# Designing a minibinder against a RimI-like acetylase

The target is a ribosomal protein S18 acetylase RimI-like enzyme from Micromonosporaceae, possibly a single domain of it. Its site includes strands bearing N90, V92, Y93 and W126, helices bearing W49, F137 and Y138, and the charged residues E79, E81, D150 and R153.

Target sequence: MPETVLRPAGATDGGVIARIQLEAWRATYGHLNPAMVEGLDLDKTSENWARAATGTTHRIRVAVSDGTVIGYAVSGPPESEEPEGTGVINAVYLLPSARGIGAGRLLVEDALAGLAASGCTACMLWVAEQNPHARGFYEHLGFRYDGGRDEWRGLPIVRYRRPLAAERPLAPL

The starting binder has 68 residues, forming three helices and a C-terminal tail: VEILEAFKEMREDFSKSQRRKFFRLMREYREAKENGDSPEAVEEILKKLYSYLEYVKENRFFRLASAV

Nothing here is measured: all structures and effects on binding are computed predictions. Each round makes substitutions in the binder and compares the result with the baseline, the best design so far.

## Round 1

Q: In the tail, R63 packs against target W152, while V68 rests on target H133, A134 and F137. Would you keep the R63G, V68Q variant or drop it?

A: Either way; predicted binding hardly shifts, so the baseline stays. G63 loses the packing and a backbone hydrogen bond to target Y93. Q68 still touches target H133 and F137, and its backbone bond moves from target R99 to G100. Gains and losses may cancel.

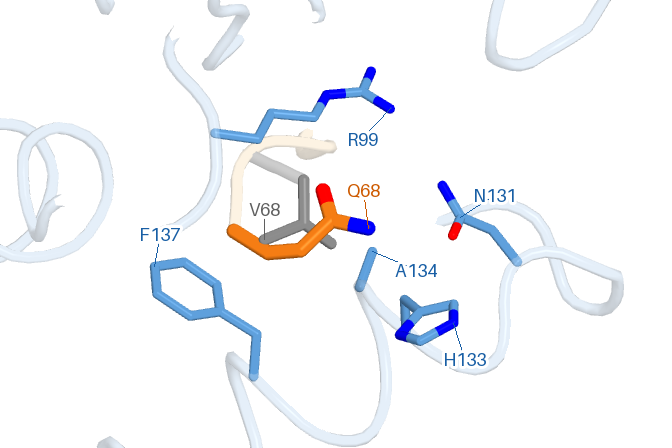
V68Q near target R99, H133, A134 and F137, with the old side chain gray, the new one orange and target residues blue. Only one of the repeated predictions is pictured each time, with dashes for its possible hydrogen bonds; the discussion ignores those that don't recur across predictions.

## Round 2

Q: In helix 3, Y52 packs against and hydrogen-bonds to target E79, while E58 grazes target T57 and H58. Are Y52W and E58D tolerated without loss of affinity?

A: Yes, predicted affinity is about unchanged, and the baseline stays. Tryptophan can also donate a hydrogen bond and keeps the one to target E79, though the packing goes. D58 remains peripheral.

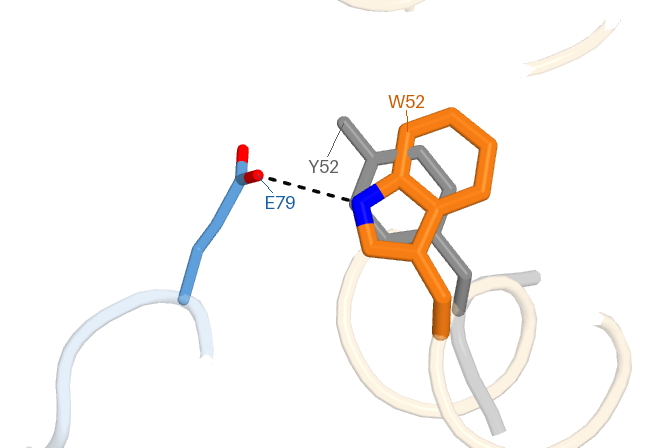
Y52W beside target E79.

## Round 3

Q: R60, ending helix 3, brushes target N48 and W152. In the tail, A67 packs against target V92 and F137, and V68 against target H133, A134 and F137. Were the binder to carry R60E, A67L and V68I, how would it fare?

A: Likely worse than the baseline. E60 has no lasting contact, L67 shifts to target T28 and Y93, and I68 lies against target R99 and H133. Neither tail residue now packs on target F137, suggesting that the added bulk displaces the tip.

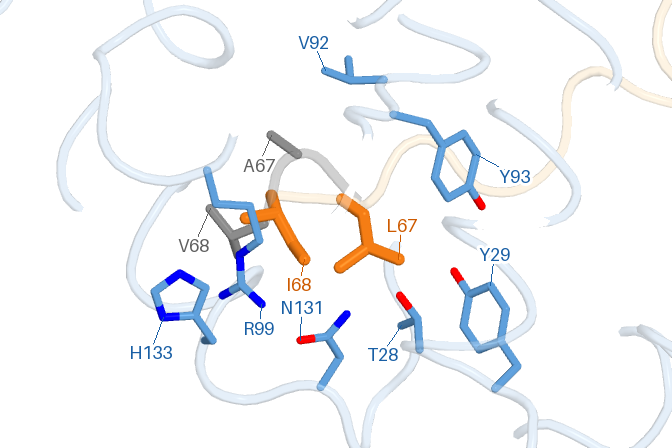
A67L and V68I with target T28, V92, Y93, R99 and H133.

## Round 4

Q: Loop residue F14 grazes target W152. In helix 2, K21 forms salt bridges with target E79 and E81, and R24 with E81. What is the binding outcome of F14I, K21Y and R24Y?

A: A large predicted reduction. I14 stays marginal, Y21 hardly reaches target E81, and Y24 loses contact. Neutral rings cannot replace salt bridges, so losing both charges opposite this acidic loop is the probable cause.

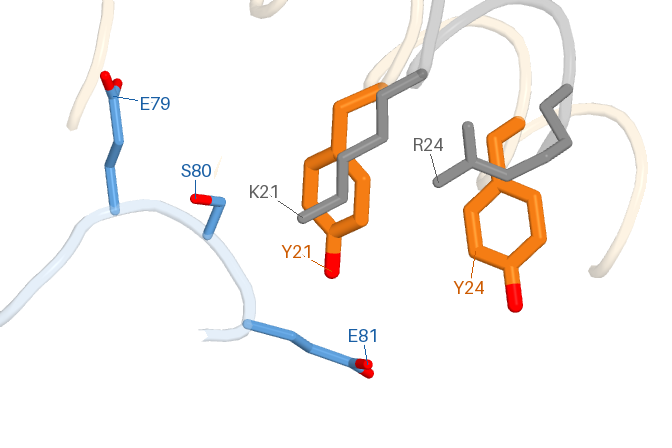
K21Y and R24Y opposite target E79, S80 and E81.

## Round 5

Q: Y52 hydrogen-bonds to target E79, tail residue F61 packs against target N48, and V68 lies on target H133, A134 and F137. Would the Y52L, F61Q, V68Q variant bind better or worse than the baseline?

A: Better, by prediction, and it becomes the baseline. L52 gives up the hydrogen bond, but Q61 forms one with target N48 and packs against N48 and W49. Q68 bonds backbone to backbone with target G100, and binder A67 gains packing on target L94. An amide may suit the partly polar surface at position 61, but no substitution can be credited alone.

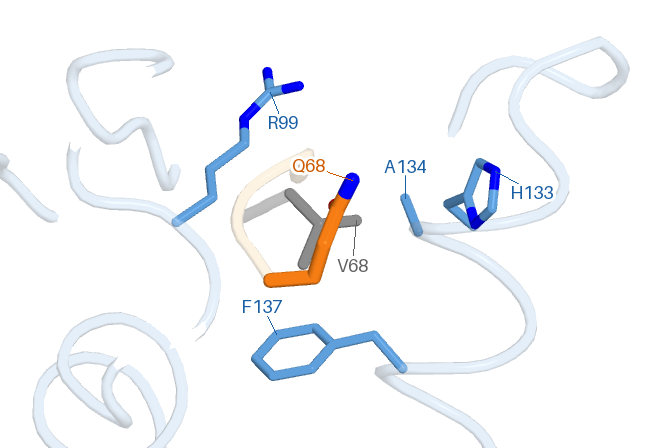
V68Q near target R99, H133, A134 and F137.

## Round 6

Q: S15, just before helix 2, hydrogen-bonds to target D150, and N59 in helix 3 to target H58 and N90. Would you keep the S15T, N59T variant or drop it?

A: Keep it; predicted binding improves, making this the new baseline. T15 retains the hydrogen bond and adds packing against target D150 and W152, plausibly through its extra methyl. T59 loses both bonds, while binder Y55 gains one to the backbone of target P77. Either substitution could be responsible.

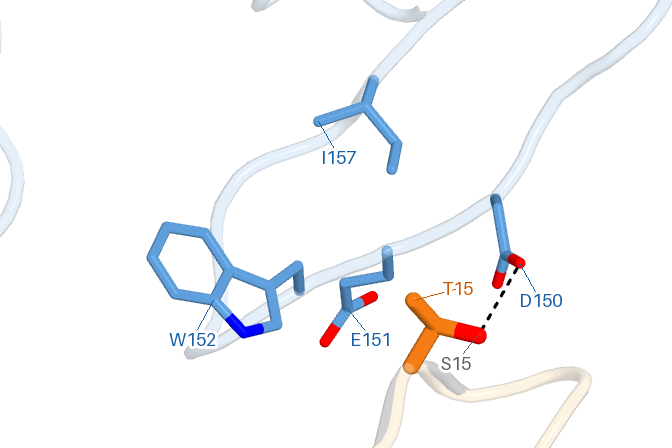
S15T with target D150, E151, W152 and I157.

## Round 7

Q: The side chain of S17 in helix 2 hydrogen-bonds to target D150. In the tail, A65 packs against target L125 and Y138, and A67 against target V92 and F137. Are S17G, A65S and A67L tolerated without loss of affinity?

A: No, predicted affinity falls. G17 keeps only a backbone bond to target D150. S65 adds bonds to the backbone of target I89 and A91, while L67 reaches target L94 and G104 but loses its backbone pairing with V92. The new contacts apparently do not repay the losses.

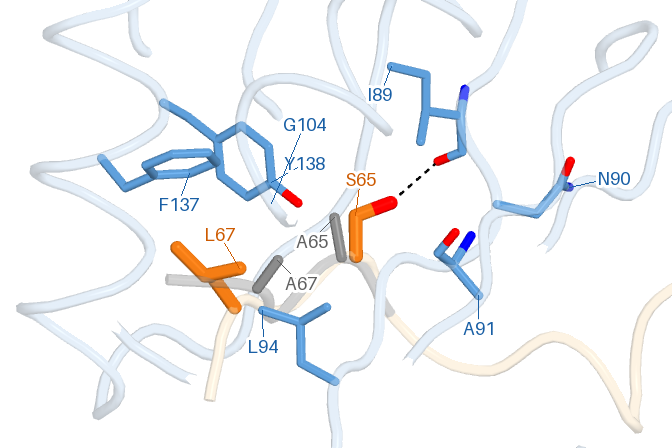
A65S and A67L with target I89, A91, L94, G104, F137 and Y138.

## Round 8

Q: A65 sits against target L125 and Y138, and A67 pairs with the backbone of target V92. Were the binder to carry only A65S and A67L, how would it fare?

A: Likely worse than the baseline, so round 7's decline does not require S17G. S65 bonds to target I89 but loses packing on Y138, and L67 makes only glancing contacts. Binder L64 also loses its pairing with target N90. Together, a polar group and extra bulk seem to unseat the tail.

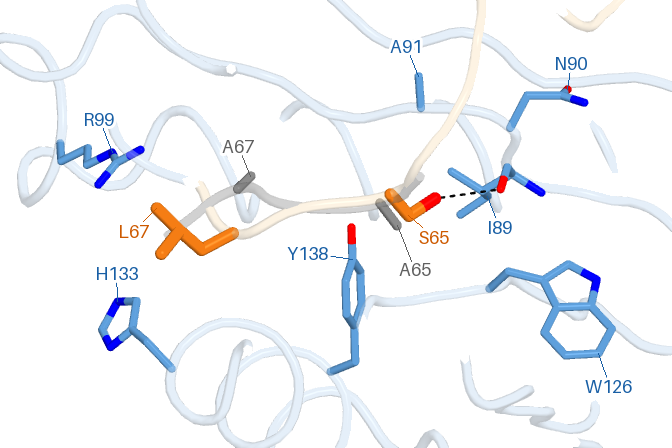
A65S and A67L with target I89, N90, W126, H133 and Y138.

## Round 9

Q: E12 in helix 1 bonds through its backbone to target R153, and A67 packs against target V92 and F137. What is the binding outcome of E12W and A67I?

A: A predicted reduction. W12 keeps the backbone bond. I67 adds packing on target G104 and Y138 but no longer pairs with the backbone of V92. That loss may matter, as may removing a negative charge near target R153.

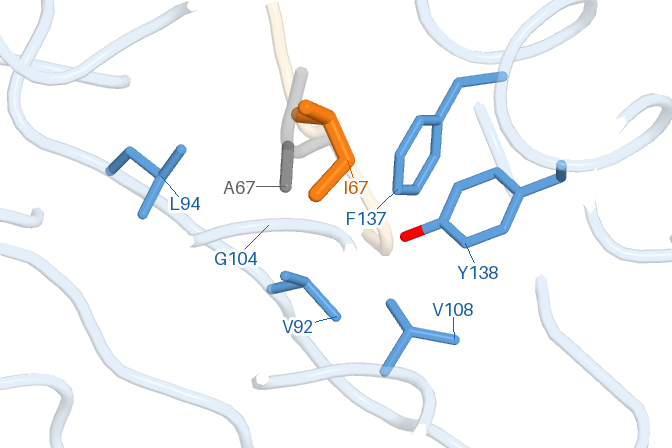
A67I with target V92, G104, F137 and Y138.

## Round 10

Q: K8 in helix 1 has no stable target contact. Tail residues S66 and A67 both pair with the backbone of target V92, and S66 also touches target Y93 and N131. Would the K8E, S66G, A67L variant bind better or worse than the baseline?

A: Neither; it is predicted to be about the same, and the baseline stays. E8 remains off the interface, and G66 keeps only a backbone bond to target N131. L67 pairs with target V92 and L94 and packs against H133, A134 and F137. A flexible neighbouring glycine may let leucine fit.

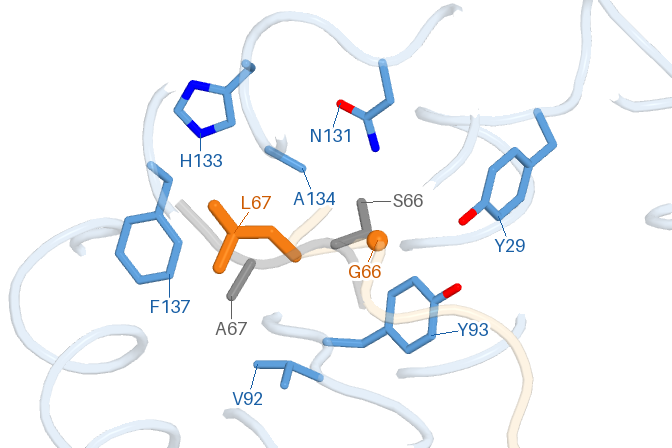
S66G and A67L with target V92, Y93, N131, H133, A134 and F137.

## Round 11

Q: K16 in helix 2 packs against target E151 and bonds to its backbone. Tail residue L64 nestles among target Y29, W126, W152 and I157. Would you keep the K16E, L64T variant or drop it?

A: Drop it; predicted binding suffers. E16 keeps its backbone bonds but puts negative charge beside target E151. T64 hydrogen-bonds to target Y29, yet packs only against W152 and loses the pairing with N90. Both charge repulsion and an underfilled hydrophobic pocket could contribute.

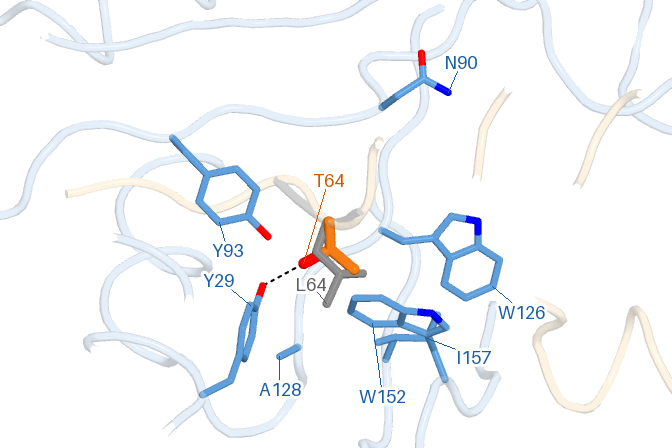
L64T with target Y29, N90, W126, W152 and I157.

## Round 12

Q: E12 makes a backbone bond to target R153, and tail residue F62 packs against target W49, A52, H58, I60, V74 and N90. Are E12S and F62V tolerated without loss of affinity?

A: No, predicted affinity drops sharply. S12 loses the bond. V62 picks up target A91 but cannot reach A52, H58 or I60. Valine is probably too small for this broad pocket, though E12S may share the blame.

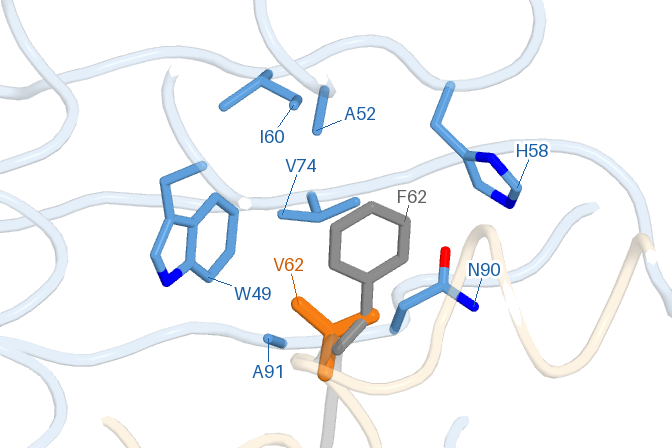
F62V with target W49, A52, H58, I60, V74 and N90.

## Round 13

Q: K21 bridges target E79 and E81, R24 now only skims E81, and Q61 packs against target W49. Were the binder to carry K21R, R24N and Q61Y, how would it fare?

A: Likely on par with the baseline, which stays. R21 keeps a salt bridge to target E81, N24 makes no steady contact, and Y61 packs against and hydrogen-bonds to target N48. Retaining a positive charge at 21 may be enough for the acidic loop.

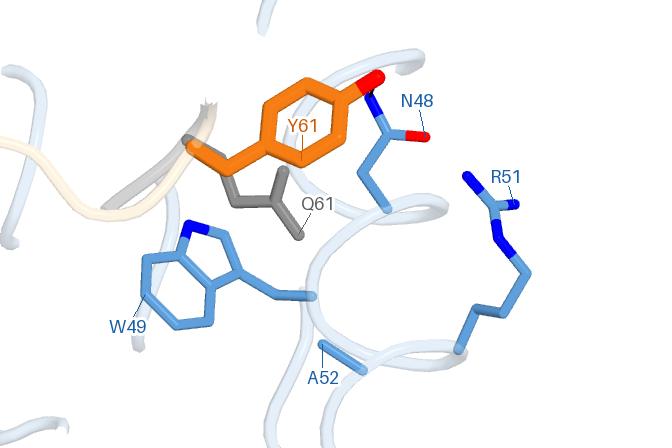
Q61Y with target N48, W49, R51 and A52.

## Round 14

Q: K21 pairs with target E79 and E81, while L64 fills the pocket lined by target Y29, W126, W152 and I157. What is the binding outcome of K21N and L64Q?

A: A predicted reduction. N21 forms no salt bridge, and Q64 packs only against target W126. Binder Y55 also loses its bonds to the backbone of target P77 and E79. The result fits a need for charge at 21, hydrophobic bulk at 64, or both.

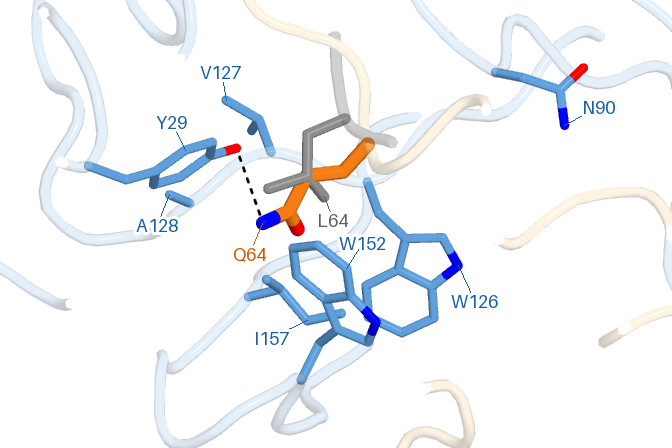
L64Q with target Y29, N90, W126, W152 and I157.

## Round 15

Q: E58 grazes target T57 and H58, A65 packs against target L125 and Y138, and S66 bonds to target V92 and N131. Would the E58T, A65S, S66G variant bind better or worse than the baseline?

A: Worse, by prediction. T58 stays peripheral, S65 adds a bond to target I89, and G66 loses its hydrogen bonds. Every variant with A65S has declined, whereas S66G is tolerated in round 10. This points, without proof, to a hydroxyl being unwelcome in that hydrophobic spot.

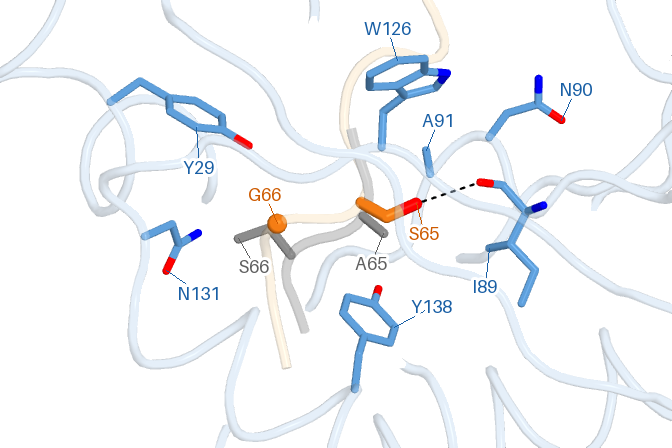
A65S and S66G with target I89, W126, N131 and Y138.

## Round 16

Q: F14 only brushes target W152, and R24 only brushes target E81. Would you keep the F14L, R24K variant or drop it?

A: Either way; predicted binding does not meaningfully move, and the baseline stays. L14 remains marginal and K24 makes no lasting contact, probably because both lie at the edge of the interface.

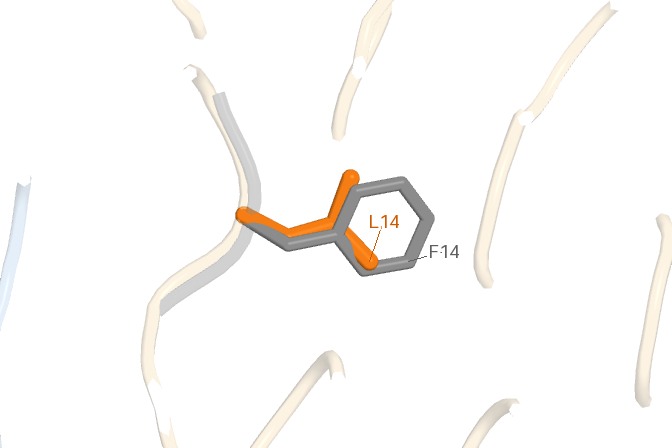
F14L, with no target residue close enough to be drawn.

## The best design

The round 6 design is the best overall, carrying Y52L, F61Q and V68Q from round 5 plus S15T and N59T. It is predicted to bind far better than the start, and its interface is modelled with confidence.

Final sequence: VEILEAFKEMREDFTKSQRRKFFRLMREYREAKENGDSPEAVEEILKKLYSLLEYVKETRQFRLASAQ

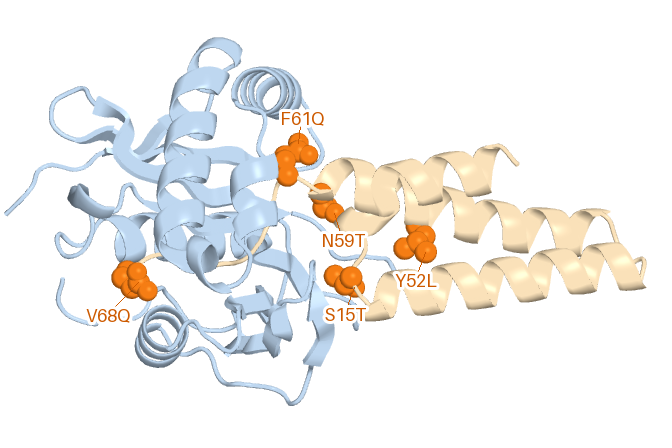
The final complex, with the target pale blue, the binder pale orange and side chains that differ from the start as orange spheres.

## What this target wants

The predictions favor an extended tail that forms backbone hydrogen bonds with target N90, V92, Y93, G100 and W126. They favor a large aromatic at binder position 62 against target W49 and V74, leucine at 64 among target Y29, W126, W152 and I157, and alanine at 65 and 67. Glutamines at 61 and 68 belong to an improved combination.

On the binder's body, they favor a positive charge at 21 facing target E79 and E81, small hydroxyl side chains at 15 and 17 for target D150, and glutamate at 12 near target R153. Y55 against target P78 and D13 against target R153 persist but are never varied. Binder positions 8, 14, 24 and 58 appear more permissive.

The predictions disfavor shrinking F62, putting polar residues at 64 or 65, neutralizing 21, and placing an acid at 16. Extra bulk at 67 is tolerated only in the variant with glycine at 66. Because these substitutions all come in groups, each preference is an inference.